The target, a carboxymuconolactone decarboxylase-like domain-containing protein from leotiomyceta: MANSSRTMPQSQPSIKGDFNTSYTAANISKSAAPYDFTFFSDLKVKLDNADPTYLKPFSYALLVMSSNFEQSACSGNGLTILQSVMFCAQRRGDLVGLWFQDLIANEKSVDPREVFKIIREAIAVAYPFIGLPNCVPACFGLIGVLHELEIDINEDRRRATVLQEDFLTKGLDTRQKIYRGVGNPEVHLMLKKYFPDMTYATDTFIFGYLATGSLDIFQMRQTELIIAASIIAMGATRQSRSHCKASMQLGNSEEVVSALIDTARQIADWNGQPLSDDIIVASLAEELKFNLANEETENERPSQ
The starting binder, a minibinder of 75 residues: RRRITEAELDEIVERLVDDILNNDDLSIVYEIGRELGRDESLVYIGRTMKKKGYTAAEMTDILRKLLEPHFEVVS

The site on the target is built mainly from helices, with loops at its edges. Phe290 offers a broad aromatic surface, and Asn291 and Asn294 lie close by in sequence. Glu286 and Glu287 supply negative charge; Arg238, Arg241, Lys245 and Lys289 supply positive charge. Loop residues Gly183 and Asn184 border one part of the site, Ile280 another.

The starting binder met this surface with its third and fourth helices and the loop between them. On helix 3, Arg38 paired with target Glu287 and Glu40 with target Arg238, while Ile45, Thr48 and Met49 lay against Phe290. Tyr54, in the loop, reached Phe290 and Asn294. On helix 4, Ile62 also met Phe290, and Leu66, Pro69 and His70 covered the stretch from Ile280 to Glu287. Everything reported here, structures and outcomes alike, is a structure prediction model's opinion of the interface; none of it was measured at the bench.

Trial 1 made the edit L66R. Leu66, on helix 4, packed against target Glu286 and Glu287, and its backbone hydrogen-bonded to Ser283. With L66R engineered into the binder, the target was predicted to find it a far looser partner, and the incumbent stood. The model could not place Arg66 reliably, so no new contacts can be read. A plausible reason is that a long, charged side chain fits poorly where a compact, greasy one had sat, even with two glutamates nearby.

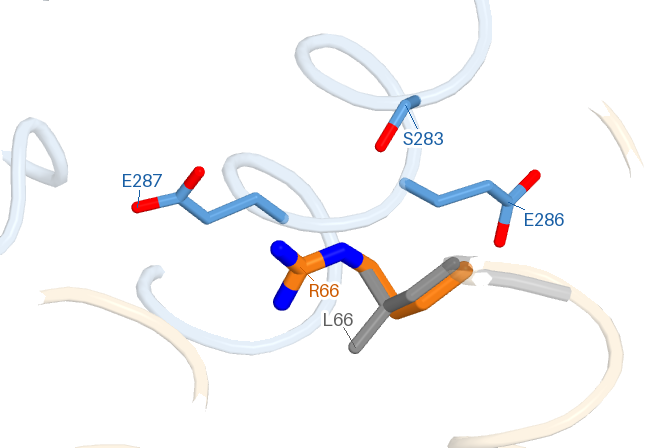
Close-up of L66R, with the old side chain in gray, the new one in orange and target residues Ser283, Glu286 and Glu287 in blue. Each close-up shows one of several predicted models, with close polar atoms joined by dashes; the description keeps to bonds found in a majority of the models.

Trial 2 made the edit E40R. Glu40, on helix 3, formed a salt bridge with target Arg238 and a hydrogen bond with Asn184. With E40R applied, contact with the target was predicted to persist essentially unchanged in strength, and the incumbent was kept. Yet the local contacts did change: Arg40 held nothing steadily, as might be expected of a positive charge facing Arg238, and Tyr44 and Tyr54 lost their packing on Gly183 and Asn294. The contacts alone do not explain why the prediction held level.

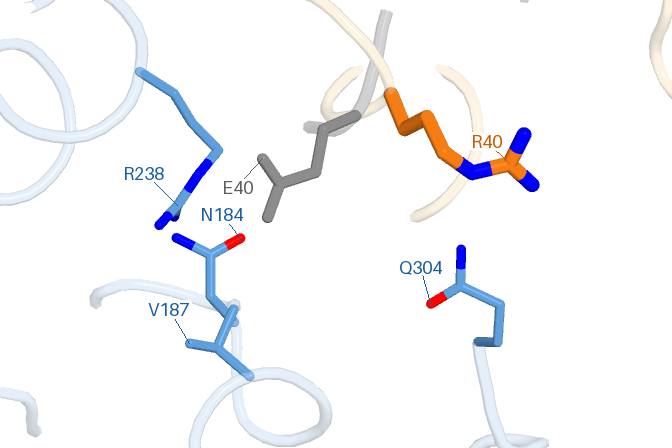
Close-up of E40R, with target residues Asn184, Val187, Arg238 and Gln304.

Trial 3 made the edit S41Y. Ser41, on helix 3, gave one hydrogen bond to target Glu287. On evaluation, this binder was predicted to bind more strongly than the incumbent, and it took over that place. Tyr41 hydrogen-bonded to the backbone of Glu287 and to Asn291, and packed on both residues. The larger aromatic side chain, which can pack and still hydrogen-bond, probably accounts for the gain. It came despite losses nearby, including the hydrogen bond from Arg38 to Ser283.

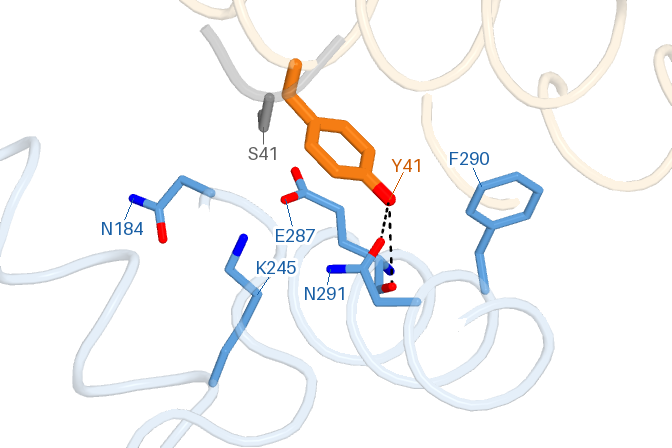
Close-up of S41Y, with target residues Asn184, Lys245, Glu287, Phe290 and Asn291.

Trial 4 made the edits K52R/K65R. Lys52, at the end of helix 3, hydrogen-bonded to the backbone of target Asn294 and packed on that residue. Lys65, on helix 4, packed on Glu286, with the like charge of Lys289 close by. With K52R/K65R engineered in, the target was predicted to find the binder a tighter partner, and the pair was carried forward. Arg52 now hydrogen-bonded to Asn294 and Thr297, and Arg65 added a salt bridge with Glu286. Both changes kept the positive charge while adding polar contacts, which may be why they suited the site, but the trial does not divide the credit.

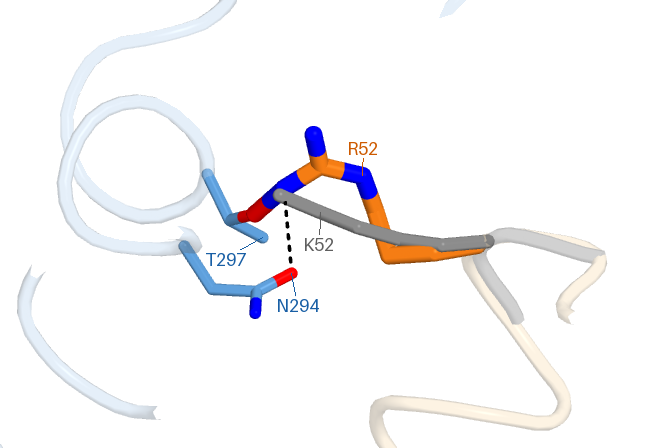
Close-up of K52R, with target residues Asn294 and Thr297.

Trial 5 made the edit R38L. Arg38, on helix 3, formed a salt bridge with target Glu287 and packed on Arg241, although Arg241 and Lys245 placed like charge nearby. With R38L applied, contact with the target was predicted to weaken greatly, and the incumbent remained. Leu38 made only slight contact with Ser283 and Glu287. Loss of the charge pairing is the likely reason, at least with Tyr41 as its neighbor.

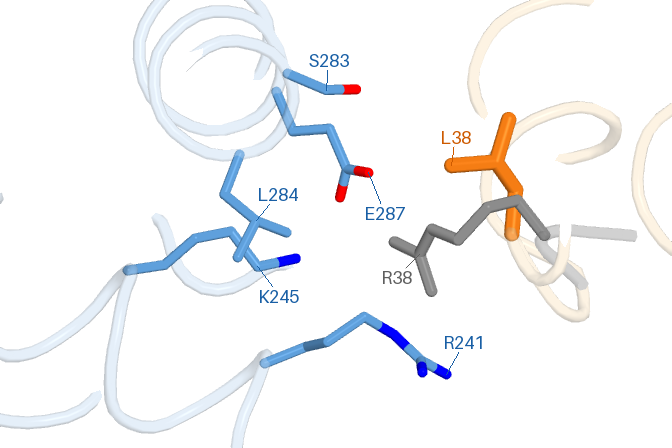
Close-up of R38L, with target residues Arg241, Lys245, Ser283, Leu284 and Glu287.

Trial 6 made the edits R38Q/I45V/I62L/L66H. Arg38 held the contacts just described; Ile45 and Ile62 packed on target Phe290; Leu66 packed on Glu287 and hydrogen-bonded to Ser283 through its backbone. On evaluation, this binder was predicted to bind far more weakly than the incumbent, which was retained. Val45 and Leu62 still met Phe290, and His66 still met Ser283 and Glu287, but Gln38 was left with only faint contact. An uncharged glutamine cannot replace the salt bridge to Glu287, which may have contributed; the four effects cannot be separated.

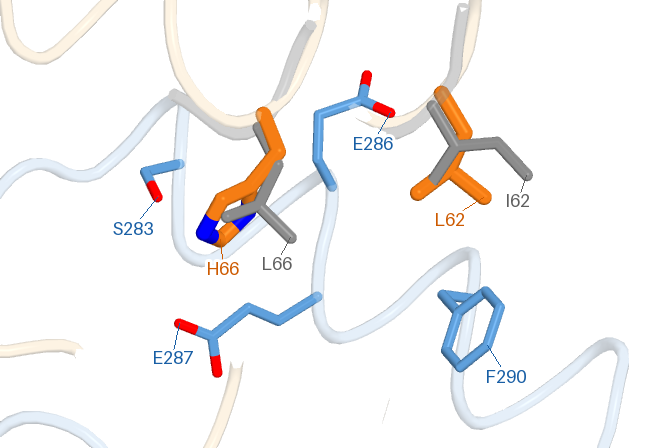
Close-up of L66H and I62L, with target residues Ser283, Glu286, Glu287 and Phe290.

Trial 7 made the edits Y44W/I45L/K51L/R52V. Tyr44 made slight contact with target Asn291, Ile45 packed on Phe290, Lys51 had no steady contact, and Arg52 hydrogen-bonded to Asn294 and Thr297. With all four engineered in, the target was predicted to find the binder a much looser partner, and the incumbent stayed. None of the new side chains could be positioned with confidence. Valine's side chain cannot make the hydrogen bonds of Arg52, a possible factor, but the trial singles out no culprit.

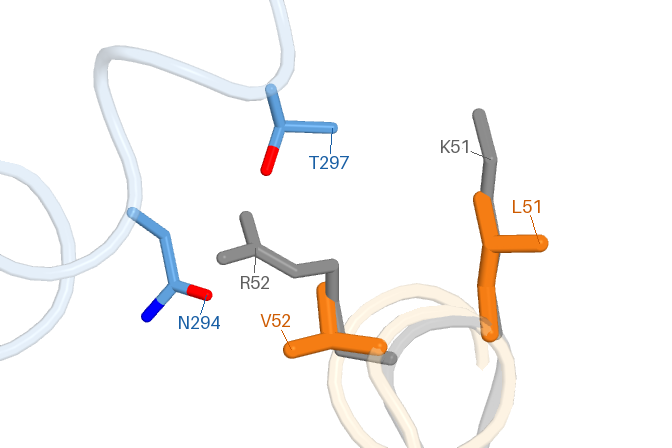
Close-up of R52V and K51L, with the variant laid onto the earlier design's pose and target residues Asn294 and Thr297 drawn.

Trial 8 made the edits R38I/Y41D/R52K/L66I. Arg38 paired with target Glu287, Tyr41 engaged Glu287 and Asn291, Arg52 reached Asn294 and Thr297, and Leu66 lay by Ser283 and Glu287. With these edits applied, contact with the target was predicted to strengthen, and all four were carried forward. Asp41 formed salt bridges with Arg241 and Lys245, though it also sat near the like charge of Glu287. Ile38 packed on Arg241, Lys52 made only light contacts, and Ile66 kept the backbone hydrogen bond to Ser283 while packing on Glu286 and Glu287. Tyr44 gained packing on Gly183, Asn184 and Pro185. An acid facing two basic residues is a reasonable explanation, but the edits arrived together and none can claim the gain.

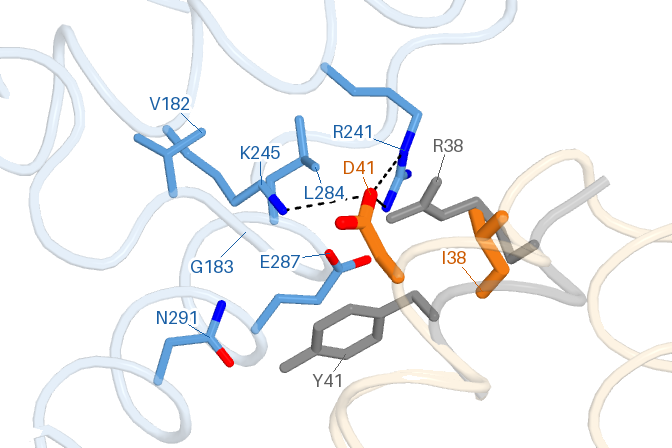
Close-up of Y41D and R38I, with target residues Val182, Gly183, Arg241, Lys245, Leu284, Glu287 and Asn291.

Trial 9 made the edits I38L/E40M/I45E/K52L. Ile38 packed on target Arg241, Glu40 paired with Arg238, Ile45 packed on Glu287 and Phe290, and Lys52 lightly touched Asn294, Arg301 and Pro302. On evaluation, this binder was predicted to bind far more weakly than the incumbent, which kept its place. The model gave no trustworthy placement for any of the four. Glu45 would bring negative charge to a spot shared by Phe290 and Glu287, a likely but unisolated problem.

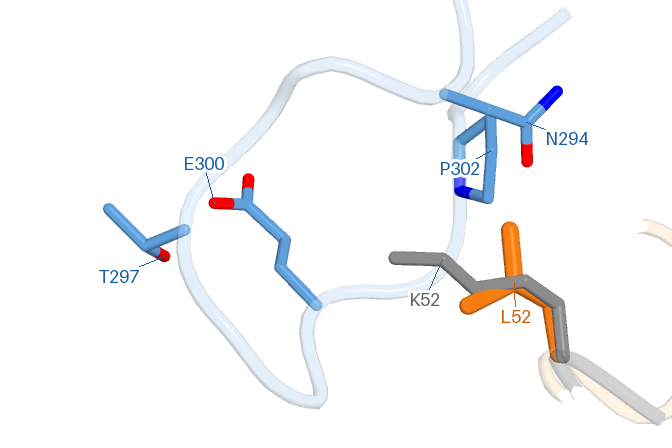
Close-up of K52L, with the variant laid onto the earlier design's pose and target residues Asn294, Thr297, Glu300 and Pro302 drawn.

Trial 10 made the edits Y54F/P69L. Tyr54 packed on target Phe290 and Asn294 and hydrogen-bonded to the latter; Pro69, on helix 4, packed on Ala282 and Ser283. With both engineered in, the target was predicted to find the binder a much looser partner, and the incumbent held. Phe54 kept Phe290 but lost Asn294, since it has no hydroxyl to offer. Leu69 kept both of its contacts, yet neighboring Ile66 lost its backbone hydrogen bond to Ser283. Either edit, or both, could be responsible.

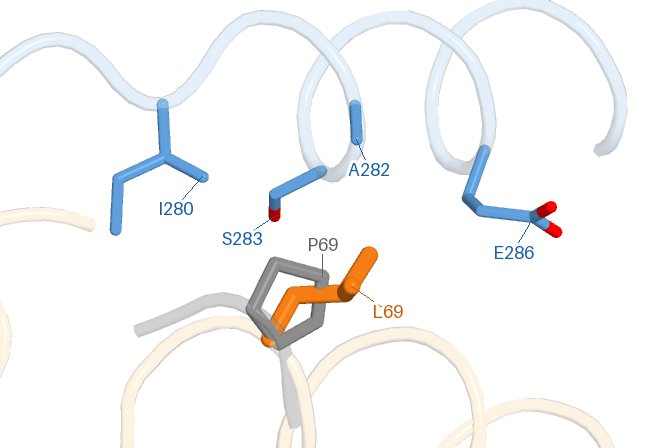
Close-up of P69L, with target residues Ile280, Ala282, Ser283 and Glu286.

Trial 11 made the edit E40D. Glu40 packed on target Arg238 and formed a salt bridge with it. With E40D applied, contact with the target was predicted to persist about unchanged, and the incumbent was kept. Asp40 preserved both interactions, as its matching charge would suggest.

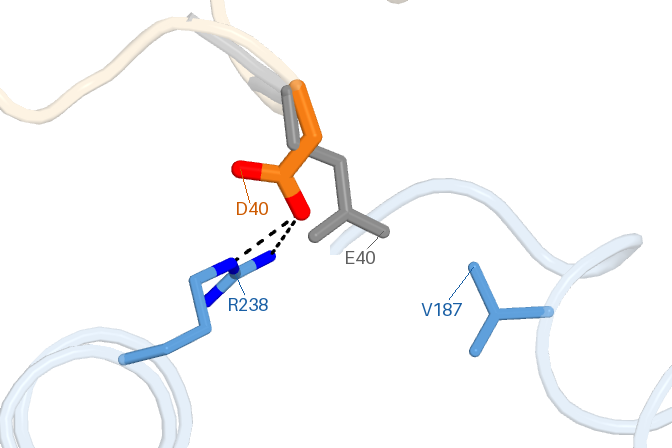
Close-up of E40D, with target residues Val187 and Arg238.

Trial 12 made the edits D41M/I66M. Asp41 bridged to target Arg241 and Lys245; Ile66 packed on Glu286 and Glu287, with its backbone bonded to Ser283. On evaluation, this binder was predicted to bind far more weakly than the incumbent, which remained. Met41 packed only on Glu287, while Met66 kept the backbone bond and shifted its packing to Glu286 and Phe290. Methionine carries no charge to answer the two basic residues, a probable part of the loss, though I66M may share the blame.

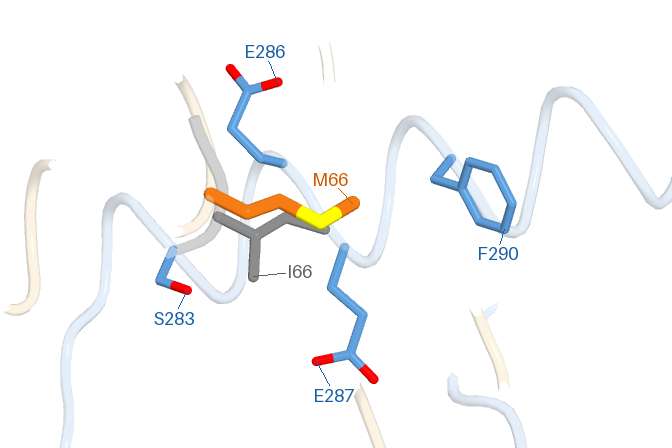
Close-up of I66M, with target residues Ser283, Glu286, Glu287 and Phe290.

Trial 13 made the edits E14R/D25E/I62V/R65K. Glu14 and Asp25 had no steady contact with the target; Ile62 packed on target Phe290, and Arg65 packed on and paired with Glu286. With the four engineered in, the target was predicted to find the binder a nearly unchanged partner, and the incumbent stayed. Arg14 and Glu25 remained without steady contact, and Val62 still packed on Phe290. Lys65 kept its packing but lost the salt bridge. The retained greasy contact may have helped, though offsetting effects cannot be excluded.

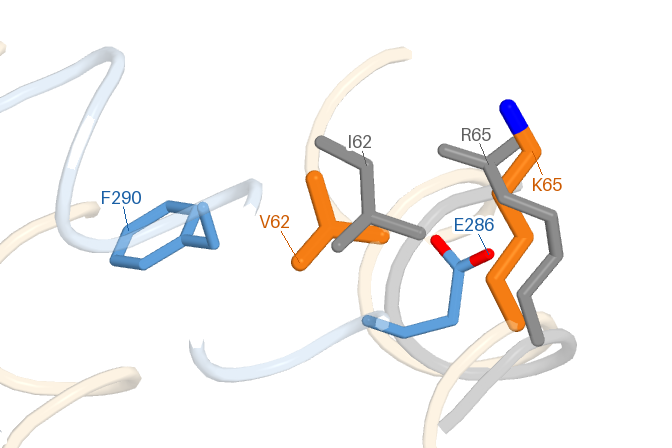
Close-up of R65K and I62V, with target residues Glu286 and Phe290.

Trial 14 made the edit E40T. Glu40 again packed on and paired with target Arg238. With E40T applied, contact with the target was predicted to persist about unchanged, and the incumbent was not replaced. Thr40 exchanged the salt bridge for a hydrogen bond to Arg238. New hydrogen bonds from the Ile38 backbone to Arg241 and from Asp41 to Asn184 may have compensated.

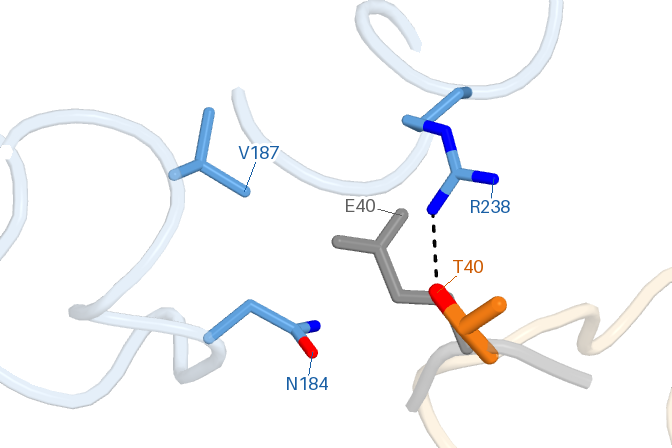
Close-up of E40T, with target residues Asn184, Val187 and Arg238.

The best design overall was therefore the one that emerged from trial 8. It was predicted to be far better than the starting binder, with a confidently modelled interface, and differs from it by R38I/S41D/K65R/L66I; position 52 had returned to lysine.

The final binder: RRRITEAELDEIVERLVDDILNNDDLSIVYEIGRELGIDEDLVYIGRTMKKKGYTAAEMTDILRRILEPHFEVVS

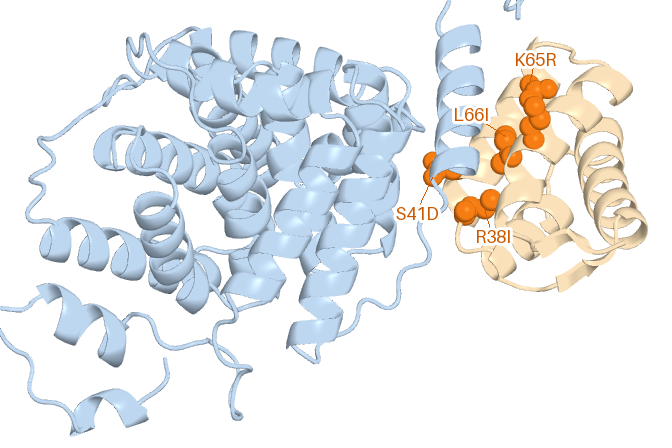
The whole final complex, with the target in pale blue, the binder in pale orange and the side chains that differ from the start as orange spheres.

Taken together, the predictions favor a binder that covers target Phe290 with greasy side chains, as Ile45, Met49 and Ile62 do, and that keeps Tyr54 beside Phe290 and Asn294. Position 66 appears to want a compact aliphatic residue: leucine and isoleucine both served, arginine alone was costly, and histidine and methionine appeared only in losing combinations. Position 41 should use its polar reach. Tyrosine improved on serine by itself, and aspartate, facing Arg241 and Lys245, belongs to the best design. Position 38 depends on context, since leucine was poor beside Tyr41 whereas isoleucine arrived with Asp41 in a winning set. Lysine or arginine suits positions 52 and 65, although the value of either over the other was never isolated. Position 40 is forgiving: aspartate, threonine and even arginine made little predicted difference. The changes to avoid are charge at position 66 and, more tentatively, acid at 45, greasy residues at 52 and the joint replacement of Tyr54 and Pro69.